Engineer: The target is cell wall synthesis protein Wag31 from Arthrobacter.

Target sequence: MRSSDISEVKFQPTRFREGYNVLEVDAFLDVAENALREWEAGRAGQLLSDDVIKQSFSATRFRDGYDQDQVDDFLNKVMFALRGYEKNTTKY

Starting nanobody: QVQLVESGGGLVQAEGSLRLSCLVSGDVLDVIAQGWYRQAPGKQREFVARIRGSGSISYADSVRGRFTISKDNSKKTLYLQMGSLQPEDTAVYYCRLLAFGSYWGQGTQVTVSS

The two are predicted to dock like this:
């Protein structure tokens, strides 16, 4: 995956079931996009794969949120991309 | 290879309890989330419970307060303690691991009789 995939991702909204807080997810994805962009340019990014694993998001109910499975599935791809840069110079 | 094997399902009377186990085999690193899902006859698979790498836990509203997800990293096992079981909890229960890929077990049947 590439930094541009983060700018293009869309998640299904939730309203009457538990989701993840939209603002928290969006803020974290901005950090992740910037980190991947730095790695793609040949500089070390500030976000590590372990930071993705440790990230938590507030739950939402009866208000707008993001689908938790879709967010987690996407973050798994982000984590894998970061892990690749951390272990070697492999480009994505 | 990562493999997931569920166990602990069976037939139980209403108000009974079961504990499901999911043994993870293989080298498992960088786990984003582990969870339980279920599929009743004629219905789509639905989320039951999740524990994230951060330790944060989520439950479906239908099971909140009755089910408890936990894990034992030393045994490579994810658990679902199910209490106050009702006939509508009857389903095939699947374990899921989200780590480098998405892995599913083959499922274990839980049948709750009235």
């Amino acid at each position: 995956m590439r930094s541009s995939d983060i700018s293009e991702v869309k998640f299904q909204p939730t309203r009457f079931r538990e989701g993840y807080n939209v603002l928290e997810v969006d803020a974290f994805l901005d950090v992740a996009e910037n980190a991947l962009r730095e790695w793609e340019a040949g500089r070390a990014g500030q976000l590590l794969s372990d930071d993705v694993i440790k990230q938590s998001f507030s739950a939402t109910r009866f208000r707008d949120g993001y689908d938790q499975d879709q967010v987690d599935d996407f973050l798994n791809k982000v984590m894998f991309a970061l892990r690749g840069y951390e272990k070697n110079t492999t480009k994505y | 290879q990562v493999q997931l094997v569920e166990s602990g399902g069976g037939l139980v009377q209403a108000e009974g309890s079961l504990r499901l186990s999911c043994l993870v085999s293989g080298d498992v690193l960088d786990v984003i989330a582990q969870g339980w899902y279920r599929q009743a006859p004629g219905k789509q698979r639905e989320f039951v419970a999740r524990i994230r790498g951060s330790g944060s836990i989520s439950y479906a509203d239908s099971v909140r307060g009755r089910f408890t997800i936990s894990k034992d990293n030393s045994k490579k096992t994810l658990y679902l303690q199910m209490g106050s079981l009702q006939p509508e909890d009857t389903a095939v229960y699947y374990c899921r691991l989200l780590a480098f890929g998405s892995y599913w077990g083959q499922g274990t049947q839980v049948t709750v009789s009235s």

Analyst: Every structure and binding outcome discussed here is computed rather than measured.

Engineer: Numbering each chain sequentially, what does R52W+S54Q in the binder's CDR2 do?

Analyst: Predicted affinity decreases sharply. Binder R52 forms a salt bridge with target D72 and hydrogen bonds to target Y20 and the Q55 backbone. Binder S54 bonds backbone to backbone with target I53 and rests against K54. Tryptophan cannot keep the salt bridge, but the mutant has no reliable modelled pose, so the cause is uncertain.

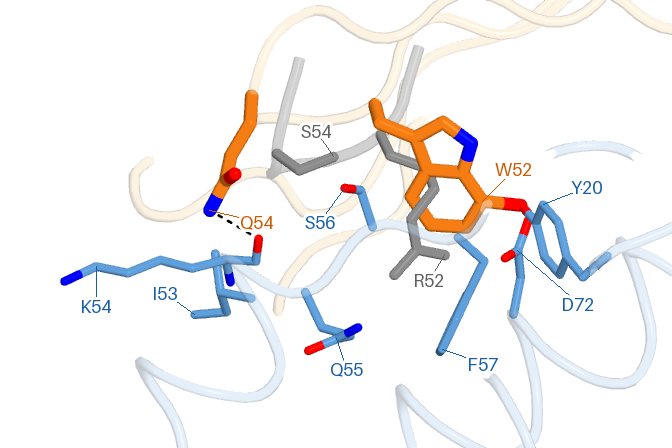
R52W+S54Q near target Y20, I53 and D72, with old side chains gray, new ones orange and target residues blue. Throughout, dashed lines are the polar contacts of just the one model drawn; only those that persist from model to model count as bonds in the text.

Engineer: What about L98F+F100D in CDR3?

Analyst: It is a poorer predicted binder than the start. Binder L98 lies against target D72 and N76, whereas phenylalanine meets D69, D72 and D73. Aspartate at 100 still touches target F80, but the backbone hydrogen bond to N76 disappears. Losing hold of N76 may outweigh some packing gained elsewhere.

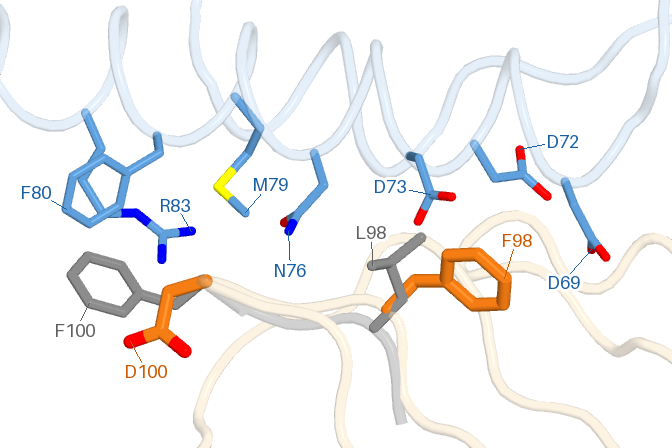
L98F+F100D with target D69, D72, D73, N76 and F80.

Engineer: And S56R+F100R, in CDR2 and CDR3?

Analyst: Predicted affinity is essentially unchanged, so the start remains the working design. Binder S56 only grazes the target's own S56, while arginine packs there and bonds to the target F57 backbone. Binder R100 keeps the contacts with target N76 and F80 but puts positive charge near R83. Gain and repulsion may cancel.

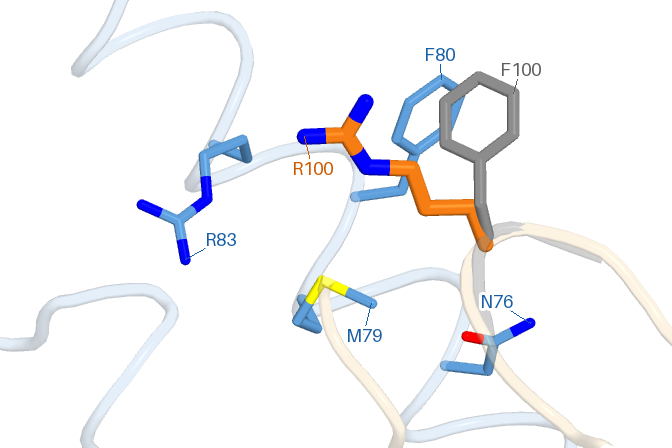
F100R beside target N76, F80 and R83.

Engineer: How does A99H in CDR3 fare?

Analyst: It is level by the score and is not kept. Alanine and histidine both merely brush target N76, which suggests this side chain contributes little to the interface.

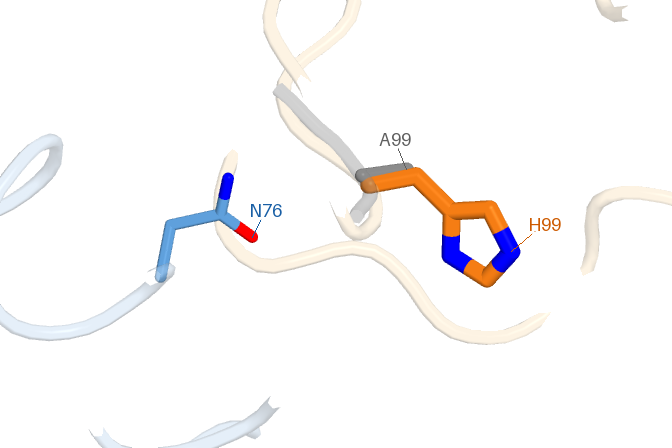
A99H beside target N76.

Engineer: What happens with S54W+F100T?

Analyst: The pair is predicted to destabilize the complex greatly. Tryptophan packs against target I53 and K54 and bonds to the K54 backbone, but serine's backbone bond to I53 is gone. Threonine still meets target F80, while the backbone bond to N76 passes to binder A99. Binder R52 also loses its bond to target Y20, so a disturbed CDR2 is one plausible cause.

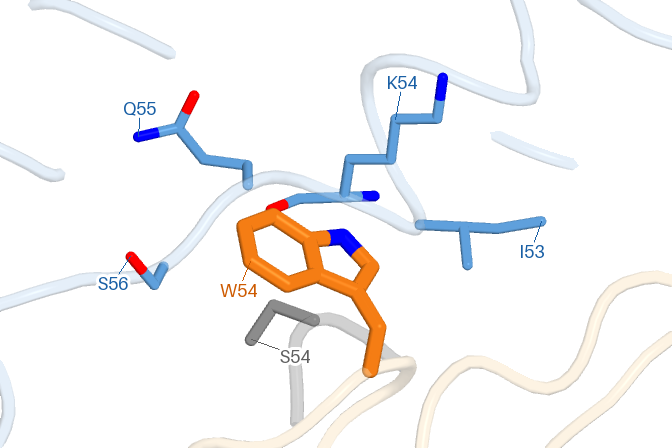
S54W with target I53 and K54.

Engineer: And S54D+A99G?

Analyst: That is far inferior by the score. The mutant cannot be placed on the target with confidence, so contacts offer no explanation. Either mutation could matter: one changes a residue bonded to target I53, and the other may loosen CDR3 near target N76.

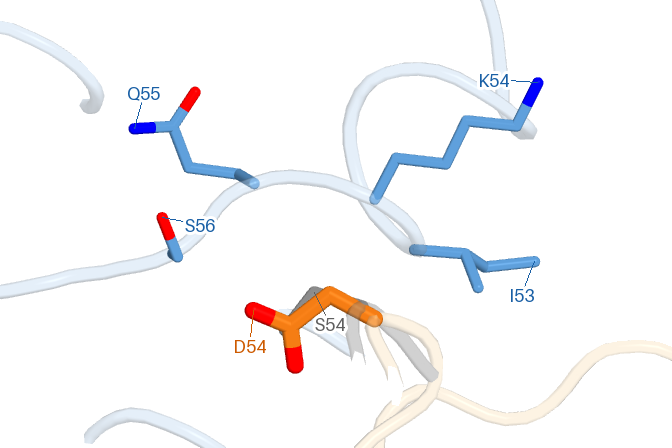
S54D near target I53, K54 and Q55.

Engineer: What does G53I+F100V, in CDR2 and CDR3, give?

Analyst: A much poorer predicted binder, again without a trustworthy pose. Binder G53 originally skims target I53, and binder F100 contacts target N76 and F80. Branched side chains might restrict the shapes of these loops, but that is conjecture.

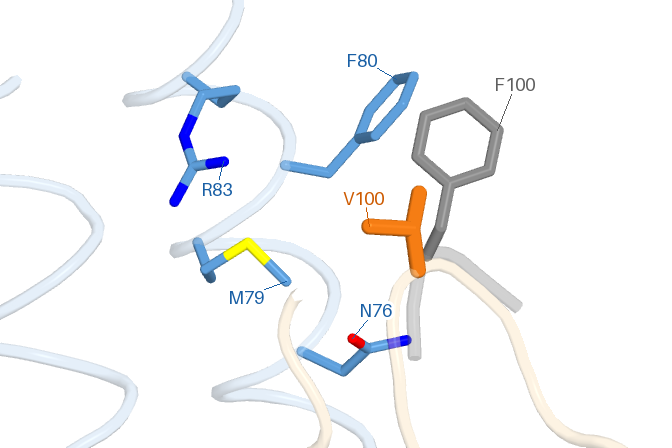
F100V near target N76, M79 and F80.

Engineer: How about I32H+F100M, which brings in CDR1?

Analyst: It is computed to be strongly unfavorable. Binder I32 sits against target V52, I53, D72, N76 and M79, a partly hydrophobic helical surface. Histidine touches D72, L75 and N76, giving up V52, I53 and M79, so it may be too polar here. Methionine at 100 packs against target F80 and R83 without the backbone bond to N76.

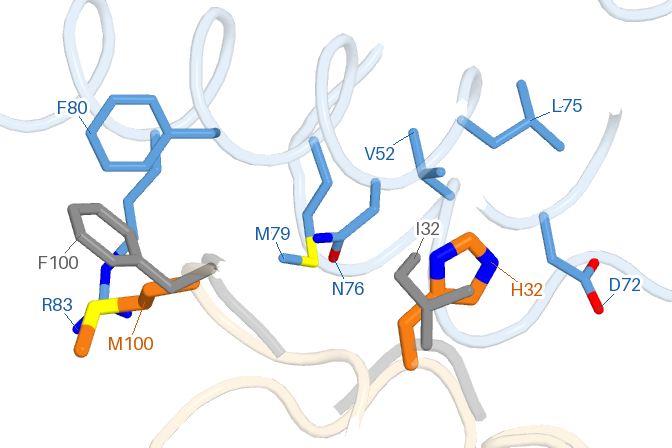
I32H+F100M with target V52, D72, L75, N76 and F80.

Engineer: And S58N+F100M, in CDR2 and CDR3?

Analyst: Predicted affinity increases, and this becomes the working design. Asparagine keeps serine's hydrogen bond to target E18 and adds packing against Q68. Methionine preserves both the target F80 contact and the backbone bond to N76. The added packing may help, though neither mutation is isolated. Since methionine is tolerated here, histidine looks the likelier problem in the previous mutant.

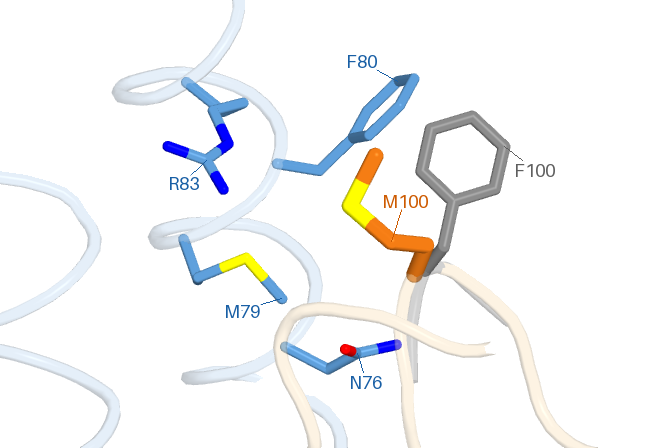
F100M beside target N76, M79 and F80.

Engineer: What does M100G do to that design?

Analyst: It is superior by the score and is carried forward. Glycine gives up the packing against target F80 yet retains the backbone bond to N76, so a side chain here appears dispensable. The contacts do not explain the gain, though glycine may let the loop settle with less strain.

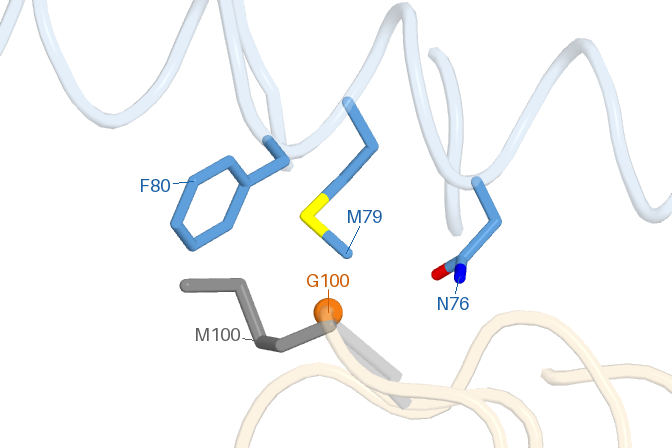
M100G with target N76, M79 and F80.

Engineer: What about V31L+R50N, in CDR1 and CDR2?

Analyst: Predicted affinity decreases steeply, and no dependable pose emerges. Binder V31 hardly reaches target I53, but binder R50 hydrogen bonds to target Q68 and forms salt bridges with D69 and D72. A short, neutral asparagine probably serves that acidic patch poorly, although V31L may contribute.

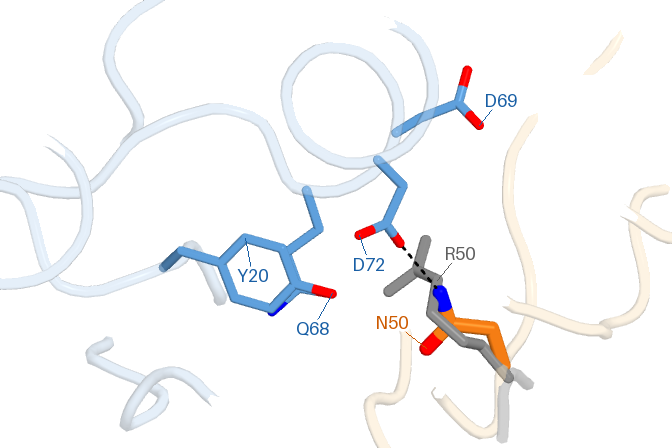
R50N near target Q68, D69 and D72.

Engineer: And G53R+S56V, both in CDR2?

Analyst: This mutant is a far poorer predicted binder. Arginine and valine pack against target I53 and S56 respectively, where the old residues made only glancing contact. However, binder S54 loses its backbone bond to target I53 and its packing against K54, and binder I32 loses target V52. The added bulk seems to displace more useful contacts.

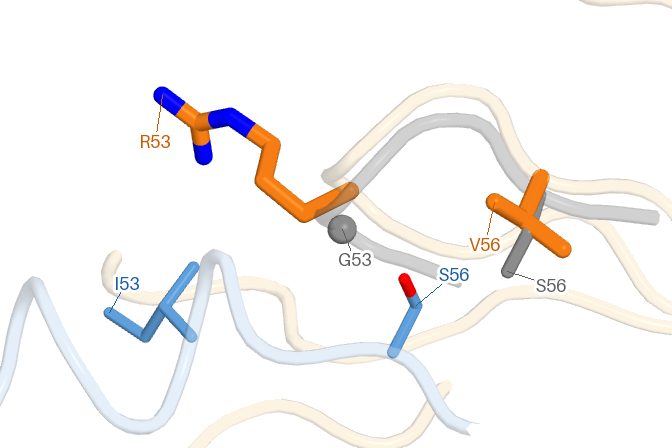
G53R+S56V with target I53 and S56.

Engineer: How does I32F+R52K compare?

Analyst: It is predicted to stabilize the complex, and both mutations join the working design. Going in, binder I32 touches target V52, I53, N76 and M79. Phenylalanine trades M79 for D72 and L75 and keeps the rest. Lysine loses arginine's bond to the target Q55 backbone but retains the Y20 hydrogen bond and D72 salt bridge, and also packs against D72. The ring may fill the hydrophobic patch better while lysine preserves the charge, but their effects cannot be separated.

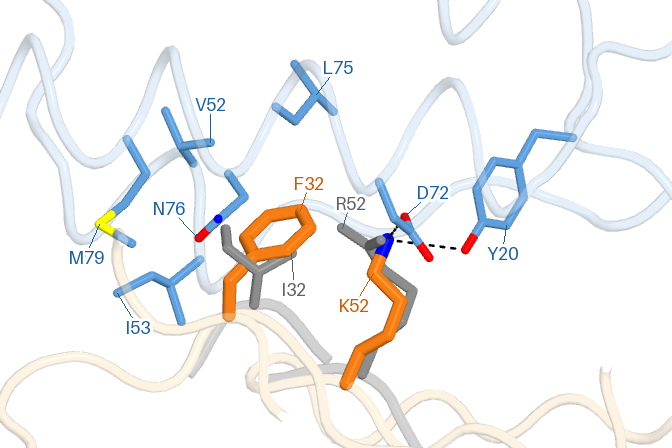
I32F+R52K among target Y20, V52, I53, D72 and L75.

Engineer: What does G101S in CDR3 do?

Analyst: It is computed to be neutral, so glycine stays. The backbone of binder G101 hydrogen bonds to target N76, whereas serine scarcely touches it. That particular bond seems to matter little.

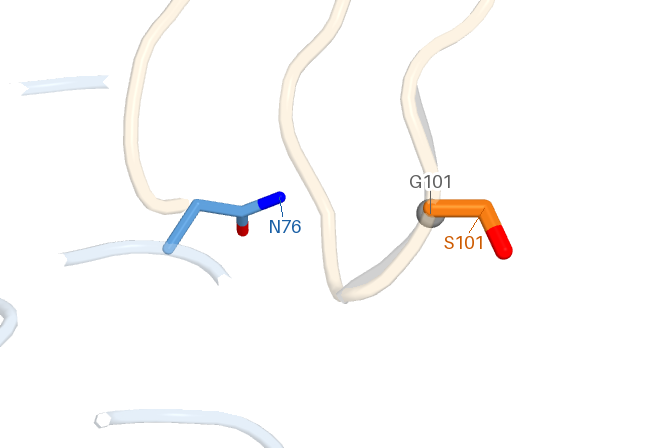
G101S beside target N76.

Engineer: And S54Y+L98V?

Analyst: The combination is computed to be highly unfavorable. Tyrosine lies against target I53 and K54 but lacks the backbone bond to I53. Valine, shorter than leucine, keeps target N76 and loses D72. Binder D30, N58 and G101 also lose contacts with target I53, E18 and N76 respectively, which suggests a wider shift of the interface.

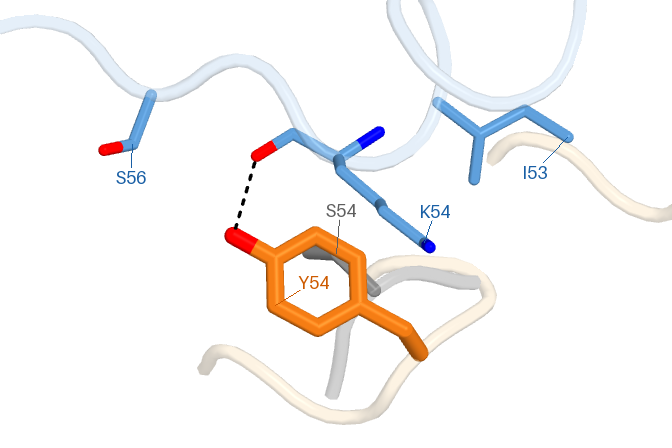
S54Y near target I53, K54 and S56, with the old binder laid onto the new pose.

Engineer: What about G101N?

Analyst: Predicted affinity holds steady, and the working design is unchanged. Like serine, asparagine gives up the backbone bond to target N76 and only grazes that residue, again implying that the bond is expendable.

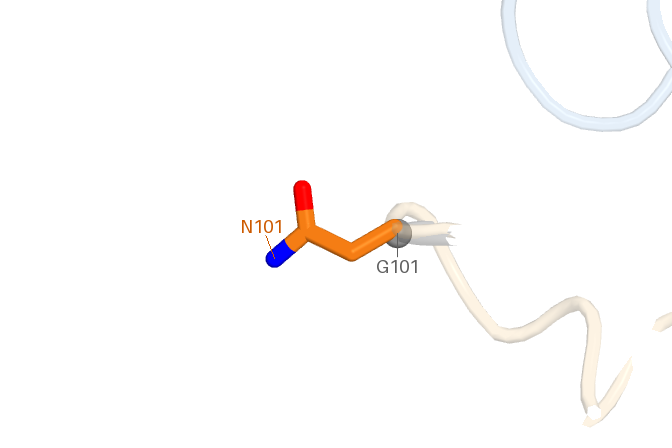
G101N, with no target residue close enough to be drawn.

Engineer: Which design is best overall?

Analyst: The one carrying I32F+R52K+S58N+F100G. It is a far better predicted binder than the start, with a confidently modelled interface.

Final sequence: QVQLVESGGGLVQAEGSLRLSCLVSGDVLDVFAQGWYRQAPGKQREFVARIKGSGSINYADSVRGRFTISKDNSKKTLYLQMGSLQPEDTAVYYCRLLAGGSYWGQGTQVTVSS

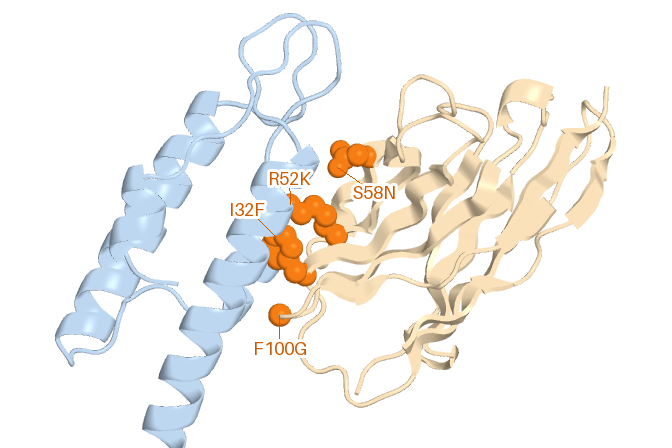
The whole final complex, with the target pale blue, the binder pale orange and side chains that differ from the start as orange spheres.

Engineer: So what does this target want from a binder?

Analyst: The predictions favor positive charge facing target D69, D72 and D73, supplied by binder R50, K52 and R96. They also favor a hydrophobic residue at binder 32, here phenylalanine against target V52, I53 and L75, with binder L98 covering target D72 and N76. Around these, binder D30 pairs with target R83, binder Y37 bonds to target D69, and binder N58 bonds to target E18. Framework residues D61 and R64 add salt bridges to target R61 and E18.

Small residues are favored where the backbone makes the bond: serine at binder 54 for target I53, and glycine at binder 100 for target N76. Binder 99 and 101 tolerate some change without predicted gain. The predictions argue against replacing binder S54, enlarging G53, putting histidine at 32 or removing the charge at 50 or 52, though each of those warnings rests on paired mutations.